The target is flavin reductase from Ligilactobacillus.

Target sequence: MKIIEIVGTNSAGSYNRKLLKYMQQRYSSKDCELSVYEIDALPLFSVSLLQGELPESVKDLYEKVMDADAVVISTPEYDHAITAALKSALEWLSCKKELLFHKPVMIVGTSLGNQGTSRAQDSLRQILNSPGLCADVLAGHEFLLGHCKQQFNDDGTLNDEGTASFLDECFTAFLRSIQLHQLQQKEHVA

Starting minibinder sequence: GLSAAERSEKSRKKIHAFPALIRLIQEGKASKPLLKKMNKYLSKPVDSDDDVEEDDAAYNEVMSQ

Backbone model:
């Protein structure tokens, strides 16, 4: 099983990348490959760029999302919303509906303040629910990590066992949603 | 019940068992009996100590394939 982890910012120093790298190390196994994906190479979305051959970075994004069984997205909160870079990446993905259509998605986020990117995550759920994306976003388990500078050990692990245990609970629920999705896919293949 | 180390180990086993089961589903190798056993095992709270031998058998079966 392949899970692509999209870093929801082009900022090099983001704790939202650090969180996804932690998840990659914690949850990867012989049967589950988590891969961290950077969006900084994508051009800003423009309808004019659909007129010819797609940019190579967009083709790569499409290939990696198509091959993935599920997606994790981390996002900071910029002005109560997701980043411009993440919004642009999602606009590219919406041009090929089969990429995210009913694909299992888990949202995570971490912020300097208390809120844990809660407003950005609500905005992202609305965007992913649009007809051009139509993703199956994990309901009921929301990972909102505040005070990001105090949450990680020097080795990149989470320093609070309660926080790590809650992330495990969220990820287990995500795995269950992937299992159900895979069963539905097999039932519709005649 | 369970110690913190025991709960952590049970949680990690489930995180590994789900992907193994998903692989068998994708390959068309997940039998109805296996799905029933695995659904029972995987739906339990992590701190449950009910049917431990049955759960261990389900884990071992899925991980051996």
């Amino acid at each position: 099983m392949k899970i692509i982890e999209i870093v929801g910012t082009n900022s090099a120093g983001s704790y939202n990348r650090k969180l996804l790298k932690y998840m990659q190390q914690r949850y990867s196994s012989k049967d589950c490959e988590l891969s961290v994906y950077e969006i900084d190479a994508l051009p800003l979305f423009s309808v004019s760029l659909l007129q010819g051959e797609l940019p190579e970075s967009v083709k790569d994004l499409y290939e990696k999302v198509m091959d993935a069984d599920a997606v994790v997205i981390s996002t900071p909160e910029y002005d109560h919303a997701i980043t411009a870079a993440l919004k642009s990446a999602l606009e590219w993905l919406s041009c090929k509906k089969e990429l995210l259509f009913h694909k299992p998605v888990m949202i995570v986020g971490t912020s300097l303040g208390n809120q844990g990117t809660s407003r950005a995550q609500d905005s992202l759920r609305q965007i992913l629910n649009s007809p051009g994306l139509c993703a199956d976003v994990l309901a009921g388990h929301e990972f909102l990590l505040g005070h990001c500078k105090q949450q990680f050990n020097d080795d990149g692990t989470l320093n609070d066992e309660g926080t790590a245990s809650f992330l495990d609970e969220c990820f287990t629920a995500f795995l269950r949603s992937i299992q159900l999705h895979q069963l539905q896919q097999k039932e519709h293949v005649a | 019940g369970l110690s913190a180390a025991e709960r952590s180990e049970k949680s990690r086993k489930k995180i590994h068992a789900f992907p193994a089961l998903i692989r068998l589903i994708q390959e068309g190798k997940a039998s109805k009996p296996l799905l029933k056993k695995m659904n029972k095992y995987l739906s339990k709270p992590v701190d449950s100590d009910d049917d431990v031998e049955e759960d261990d058998a389900a884990y071992n079966e899925v991980m051996s394939q």

Every structure and outcome here is a computer prediction, and none comes from a lab measurement.

## Design 1: A20I+M63A

A20I+M63A is predicted to reduce affinity sharply. In the starting binder, Ala20 (helix 1) only grazes target Asp31, and Met63 (helix 3) only grazes target Lys30. The variant has no reliable pose, and such faint original contacts don't explain why.

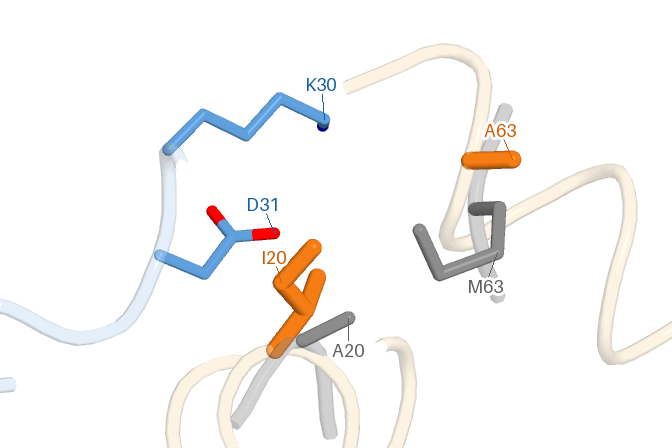
A20I+M63A laid onto the earlier design's pose near Lys30 and Asp31, with old side chains gray, new ones orange and target residues blue. Throughout, dashed lines are the polar contacts of just the one model drawn; the text counts only contacts that most of the models share.

## Design 2: N39F+M63G

For N39F+M63G, the computed change in binding is a large decrease. Phenylalanine cannot make the hydrogen bond from Asn39 (helix 2) to target Gln179, and glycine may loosen helix 3. Again no dependable pose emerges. Both designs so far remove Met63, but neither isolates it.

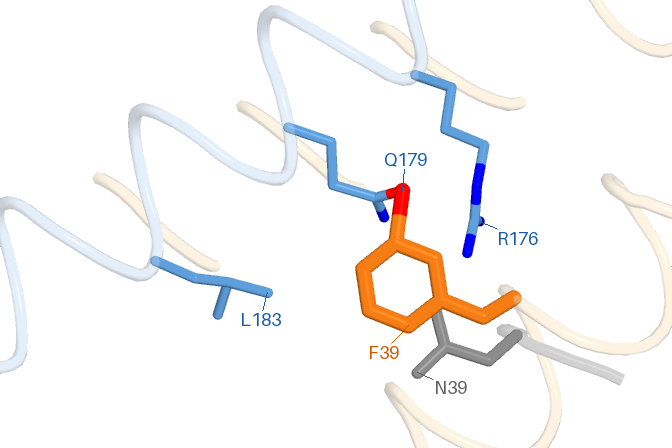
N39F beside target Arg176, Gln179 and Leu183.

## Design 3: R12L+P19A

Given R12L+P19A, binding is expected to improve. On helix 1, Arg12 has no stable partner, whereas Leu12 packs against target Arg26 and Tyr27. Pro19 touches target Met1, Asp31, Cys32 and Leu175, and Ala19 keeps only Asp31. Binder Ala4, Ser8 and Ser11 also pick up contacts.

Leucine plausibly suits the tyrosine ring and the arginine's hydrocarbon stem, while removing proline may regularize the helix. Their shares can't be separated, and both carry forward in the new running best.

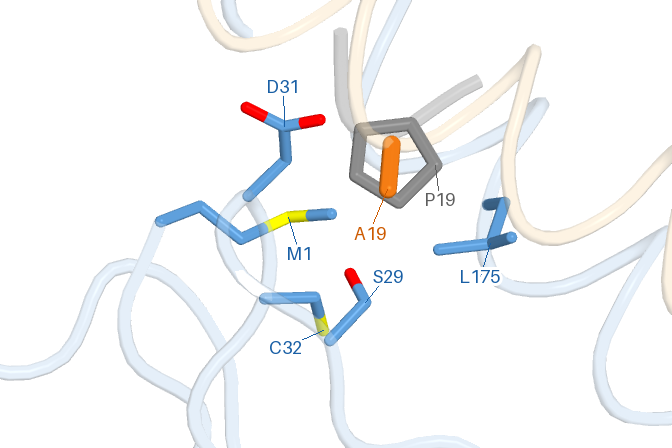
P19A among target Met1, Asp31, Cys32 and Leu175.

## Design 4: L12F+F18M

With L12F+F18M introduced, predicted affinity falls below the running best. Phe12 keeps target Arg26 but loses Tyr27, so the ring may fit less well than leucine. On helix 1, Met18 retains Phe18's packing on target Thr172, Leu175 and Arg176 but loses Gln179, as does binder Asn39. Either mutation could be responsible.

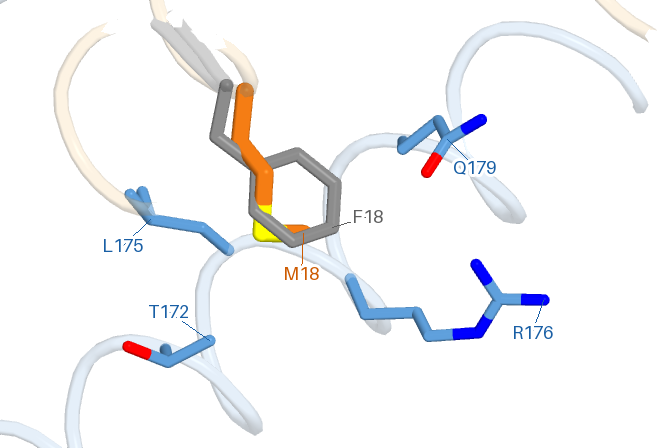
F18M facing target Thr172, Leu175, Arg176 and Gln179.

## Design 5: F18W+R23Y

Checked in silico, F18W+R23Y looks like a wash. Trp18 covers the same patch as phenylalanine and hydrogen-bonds to target Gln179 through its ring NH. On helix 1, Tyr23 gives up Arg23's salt bridge to target Asp31, but also removes a positive charge near target Lys30. These effects may cancel, and the running best stays.

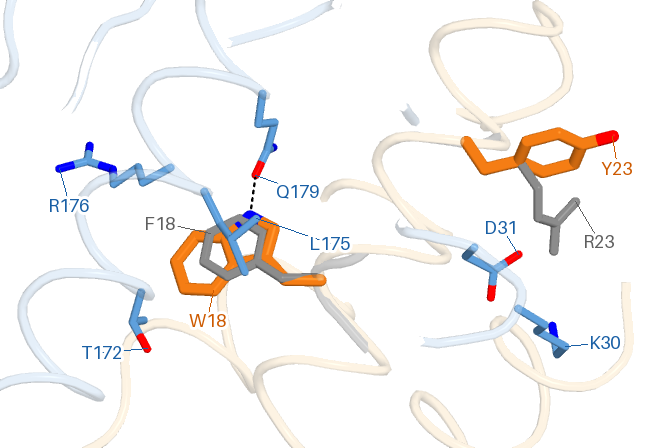
F18W+R23Y with target Lys30, Asp31, Leu175 and Gln179.

## Design 6: S8H+I22Y

The predicted verdict on S8H+I22Y is a loss. His8 keeps serine's hydrogen bond to target Arg26 and adds packing. Ile22, on helix 1, sits against target Met1, Leu175, Ile178 and Gln179. Tyr22 loses Leu175 and Gln179 and reaches target Asp69 and Gln182, while binder Gln26 loses its hydrogen bond to Asp69. Tyrosine may be too long for this site, though His8 could contribute.

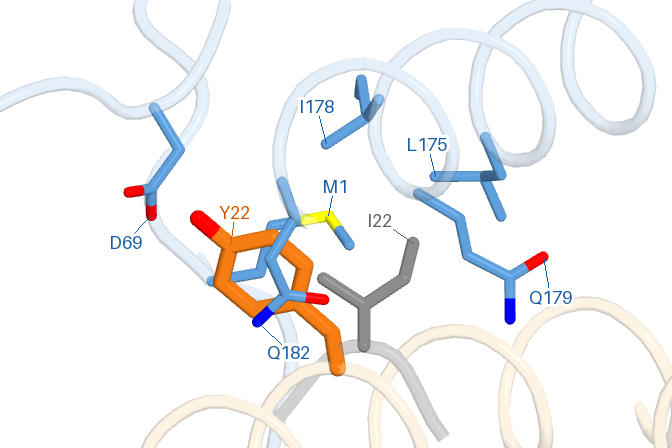
I22Y among target Met1, Asp69, Leu175, Ile178 and Gln182.

## Design 7: A5K

A5K is modelled as an affinity-neutral change. Near the start of helix 1, lysine skims target Glu161 just as alanine does. No salt bridge forms, probably because an exposed, flexible lysine is content in water. Ala5 stays.

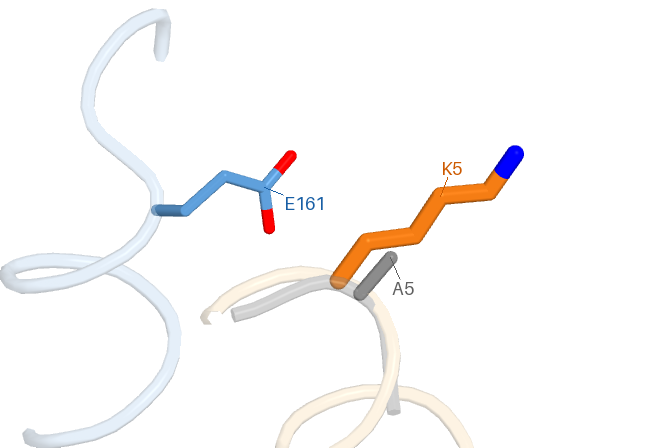
A5K near target Glu161.

## Design 8: A20R+R23N

For A20R+R23N, the computed change in binding is essentially none. Arg20 takes over the salt bridge to target Asp31, while Asn23 hydrogen-bonds to that side chain and to the backbone of target Met1 and Asp31. This seems to swap one workable polar arrangement for another, and neither mutation is kept.

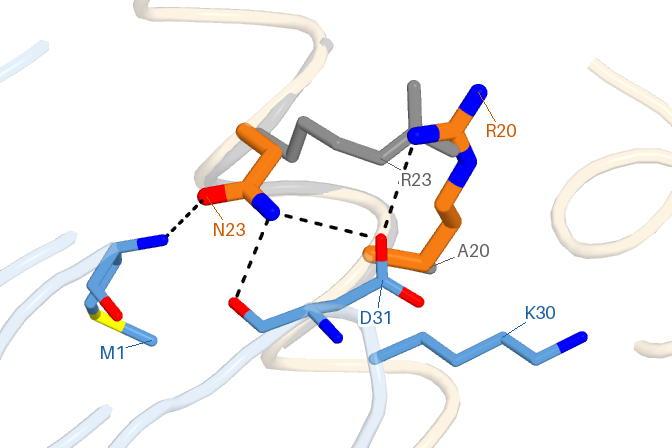
A20R+R23N beside target Met1, Lys30 and Asp31.

## Design 9: L21Y

Given L21Y, binding is expected to weaken against the running best. Leu21, on helix 1, only brushes target Gln179, whereas tyrosine packs against it. The contacts don't explain the decline, but they show that added contact need not help.

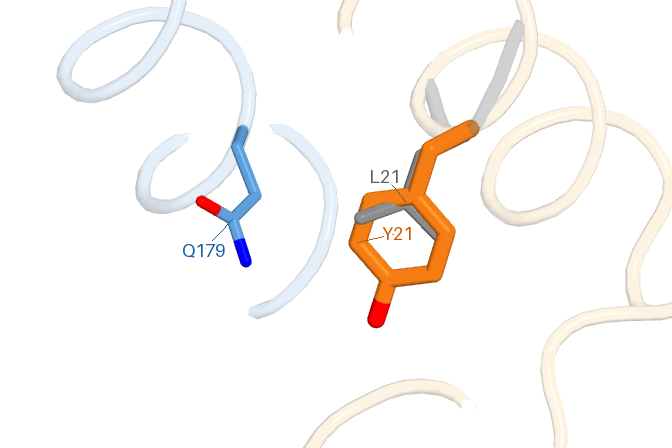
L21Y next to target Gln179.

## Design 10: A20N

With A20N introduced, predicted affinity drops. Asn20 rests more fully on target Asp31 than alanine does, without gaining a hydrogen bond, and binder Arg23 stops packing there. Asparagine is a poorer helix former than alanine or arginine, which may be the cost.

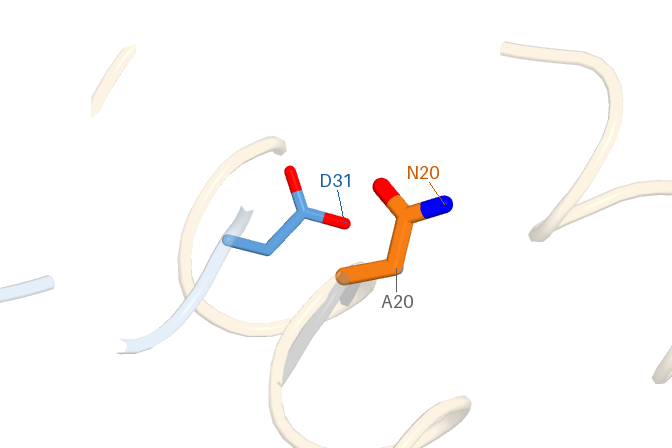
A20N next to target Asp31.

## Design 11: I15T+Q26M

In silico, I15T+Q26M looks like a major downgrade. Ile15, in the middle of helix 1, lies against target Tyr27, Asp168, Phe171 and Leu175. The smaller, more polar Thr15 keeps only the two aromatics. Farther along the helix, Met26 touches target Asp69 but cannot replace glutamine's hydrogen bond to it. Poorer hydrophobic filling and the missing bond could both matter.

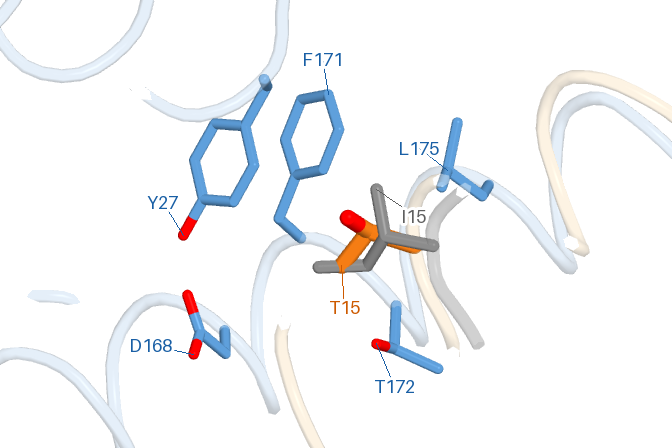
I15T against target Tyr27, Asp168, Phe171 and Leu175.

## Design 12: I15V+I22E

The predicted verdict on I15V+I22E is a heavy loss. Val15, one carbon shorter than isoleucine, no longer reaches target Leu175. Glu22 hydrogen-bonds to target Gln179 but loses Leu175 and Ile178, and brings a charge to a largely greasy patch. New hydrogen bonds from binder Ser8 and Ser11 don't compensate. Both isoleucines look important, although neither is tested alone.

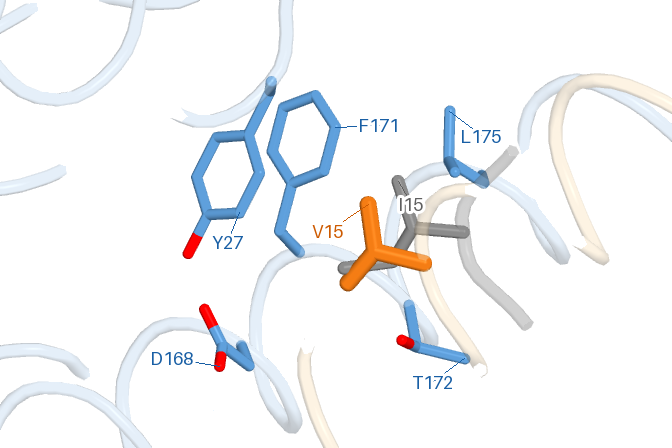
I15V against target Tyr27, Asp168, Phe171 and Leu175.

## Design 13: R23K

R23K is predicted to leave affinity about where it is. Lysine preserves the packing and salt bridge with target Asp31 and avoids arginine's close approach to target Lys30. Alongside the tyrosine and asparagine variants, this suggests a tolerant position. The running best keeps Arg23.

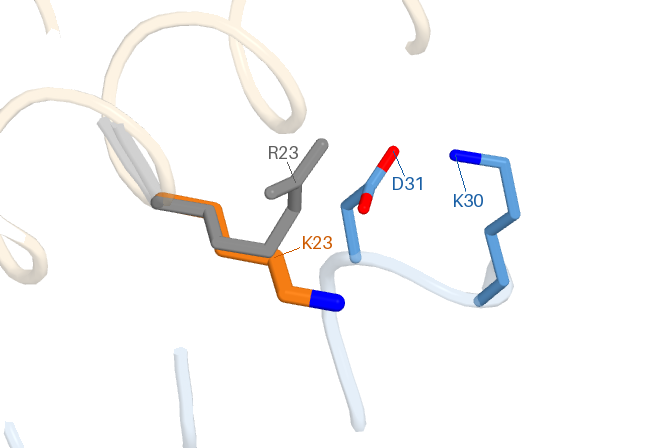
R23K beside target Lys30 and Asp31.

## Design 14: Q26D

For Q26D, the computed change in binding is a decrease. Gln26 packs on target Met1 and Gln182 and hydrogen-bonds to target Asp69. Asp26 keeps only the backbone hydrogen bond to target Lys186, and binder Leu35 loses target Leu183. Aspartate is shorter and lacks glutamine's donor group, so it is probably a poor partner for another acid.

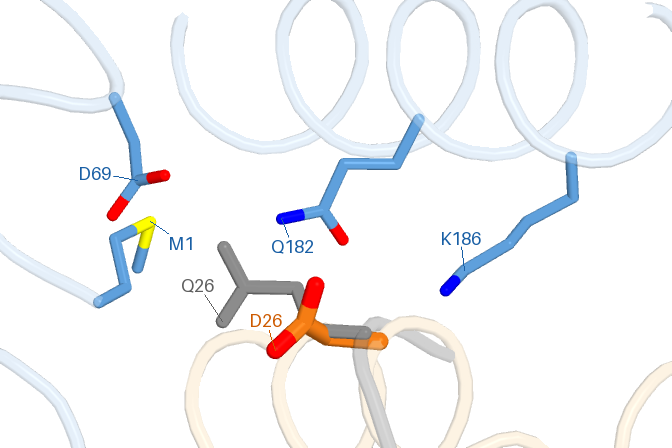
Q26D among target Met1, Asp69, Gln182 and Lys186.

## Design 15: F18T

Given F18T, binding is expected to strengthen. Of phenylalanine's four target partners, Thr18 keeps only Leu175, and hydrogen bonds from binder Ser8 to target Arg26 and binder Asn39 to target Gln179 disappear. However, binder Arg7 gains a salt bridge to target Glu169, Leu12 reaches target Asp168, and Lys14 packs on target Thr172.

A compact side chain may let the early part of helix 1 settle closer to the target. F18T joins R12L+P19A in the running best.

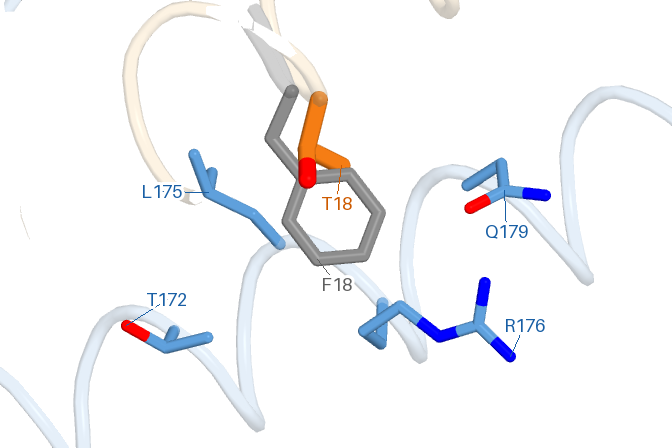
F18T facing target Thr172, Leu175, Arg176 and Gln179.

## Design 16: S11Q+T18Q

With S11Q+T18Q introduced, predicted affinity falls from the new running best. Gln11 packs on target Asp168 as serine does, and Gln18 keeps target Leu175 while adding a hydrogen bond to Gln179. Yet the contacts just gained by binder Arg7, Leu12 and Lys14 all vanish. That fits the idea that longer side chains shift the helix back, although either glutamine could be the cause.

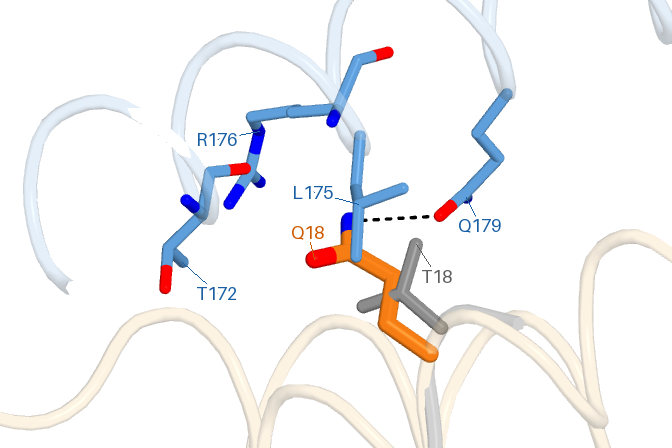
T18Q facing target Thr172, Leu175, Arg176 and Gln179.

## What the target wants

The overall best is design 15, carrying R12L+P19A+F18T. It has a confidently modelled interface and is predicted to bind far better than the start.

Final sequence: GLSAAERSEKSLKKIHATAALIRLIQEGKASKPLLKKMNKYLSKPVDSDDDVEEDDAAYNEVMSQ

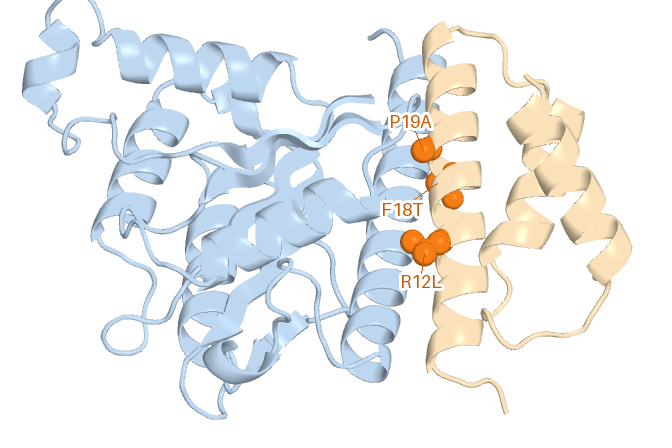
The final complex, with the target pale blue, the binder pale orange and side chains that differ from the start as orange spheres.

The predictions favor a binder whose helix 1 presents aliphatic side chains: Leu12 on target Arg26 and Tyr27, Ile15 on target Tyr27, Phe171 and Leu175, and Ile22 on target Met1 and Ile178. Between them, they favor compact Thr18 and, as introduced with Leu12, Ala19.

Polar contacts flank this core, with binder Arg7 pairing with target Glu169 and Gln26 donating a hydrogen bond to target Asp69. Helix 2 adds Leu35 on target Leu183, and Asn39 and Leu42 on target Arg176. Binder positions 5 and 23 appear forgiving.

The predictions argue against Asn20, Tyr21 and Asp26 in the binder. With less certainty, since these mutations come in pairs, they also discourage shrinking Ile15, putting a ring at 12, putting a ring or charge at 22, lengthening 11 and 18, or replacing Met63. Extra contacts at one position seem to count for less than how well the whole helix sits.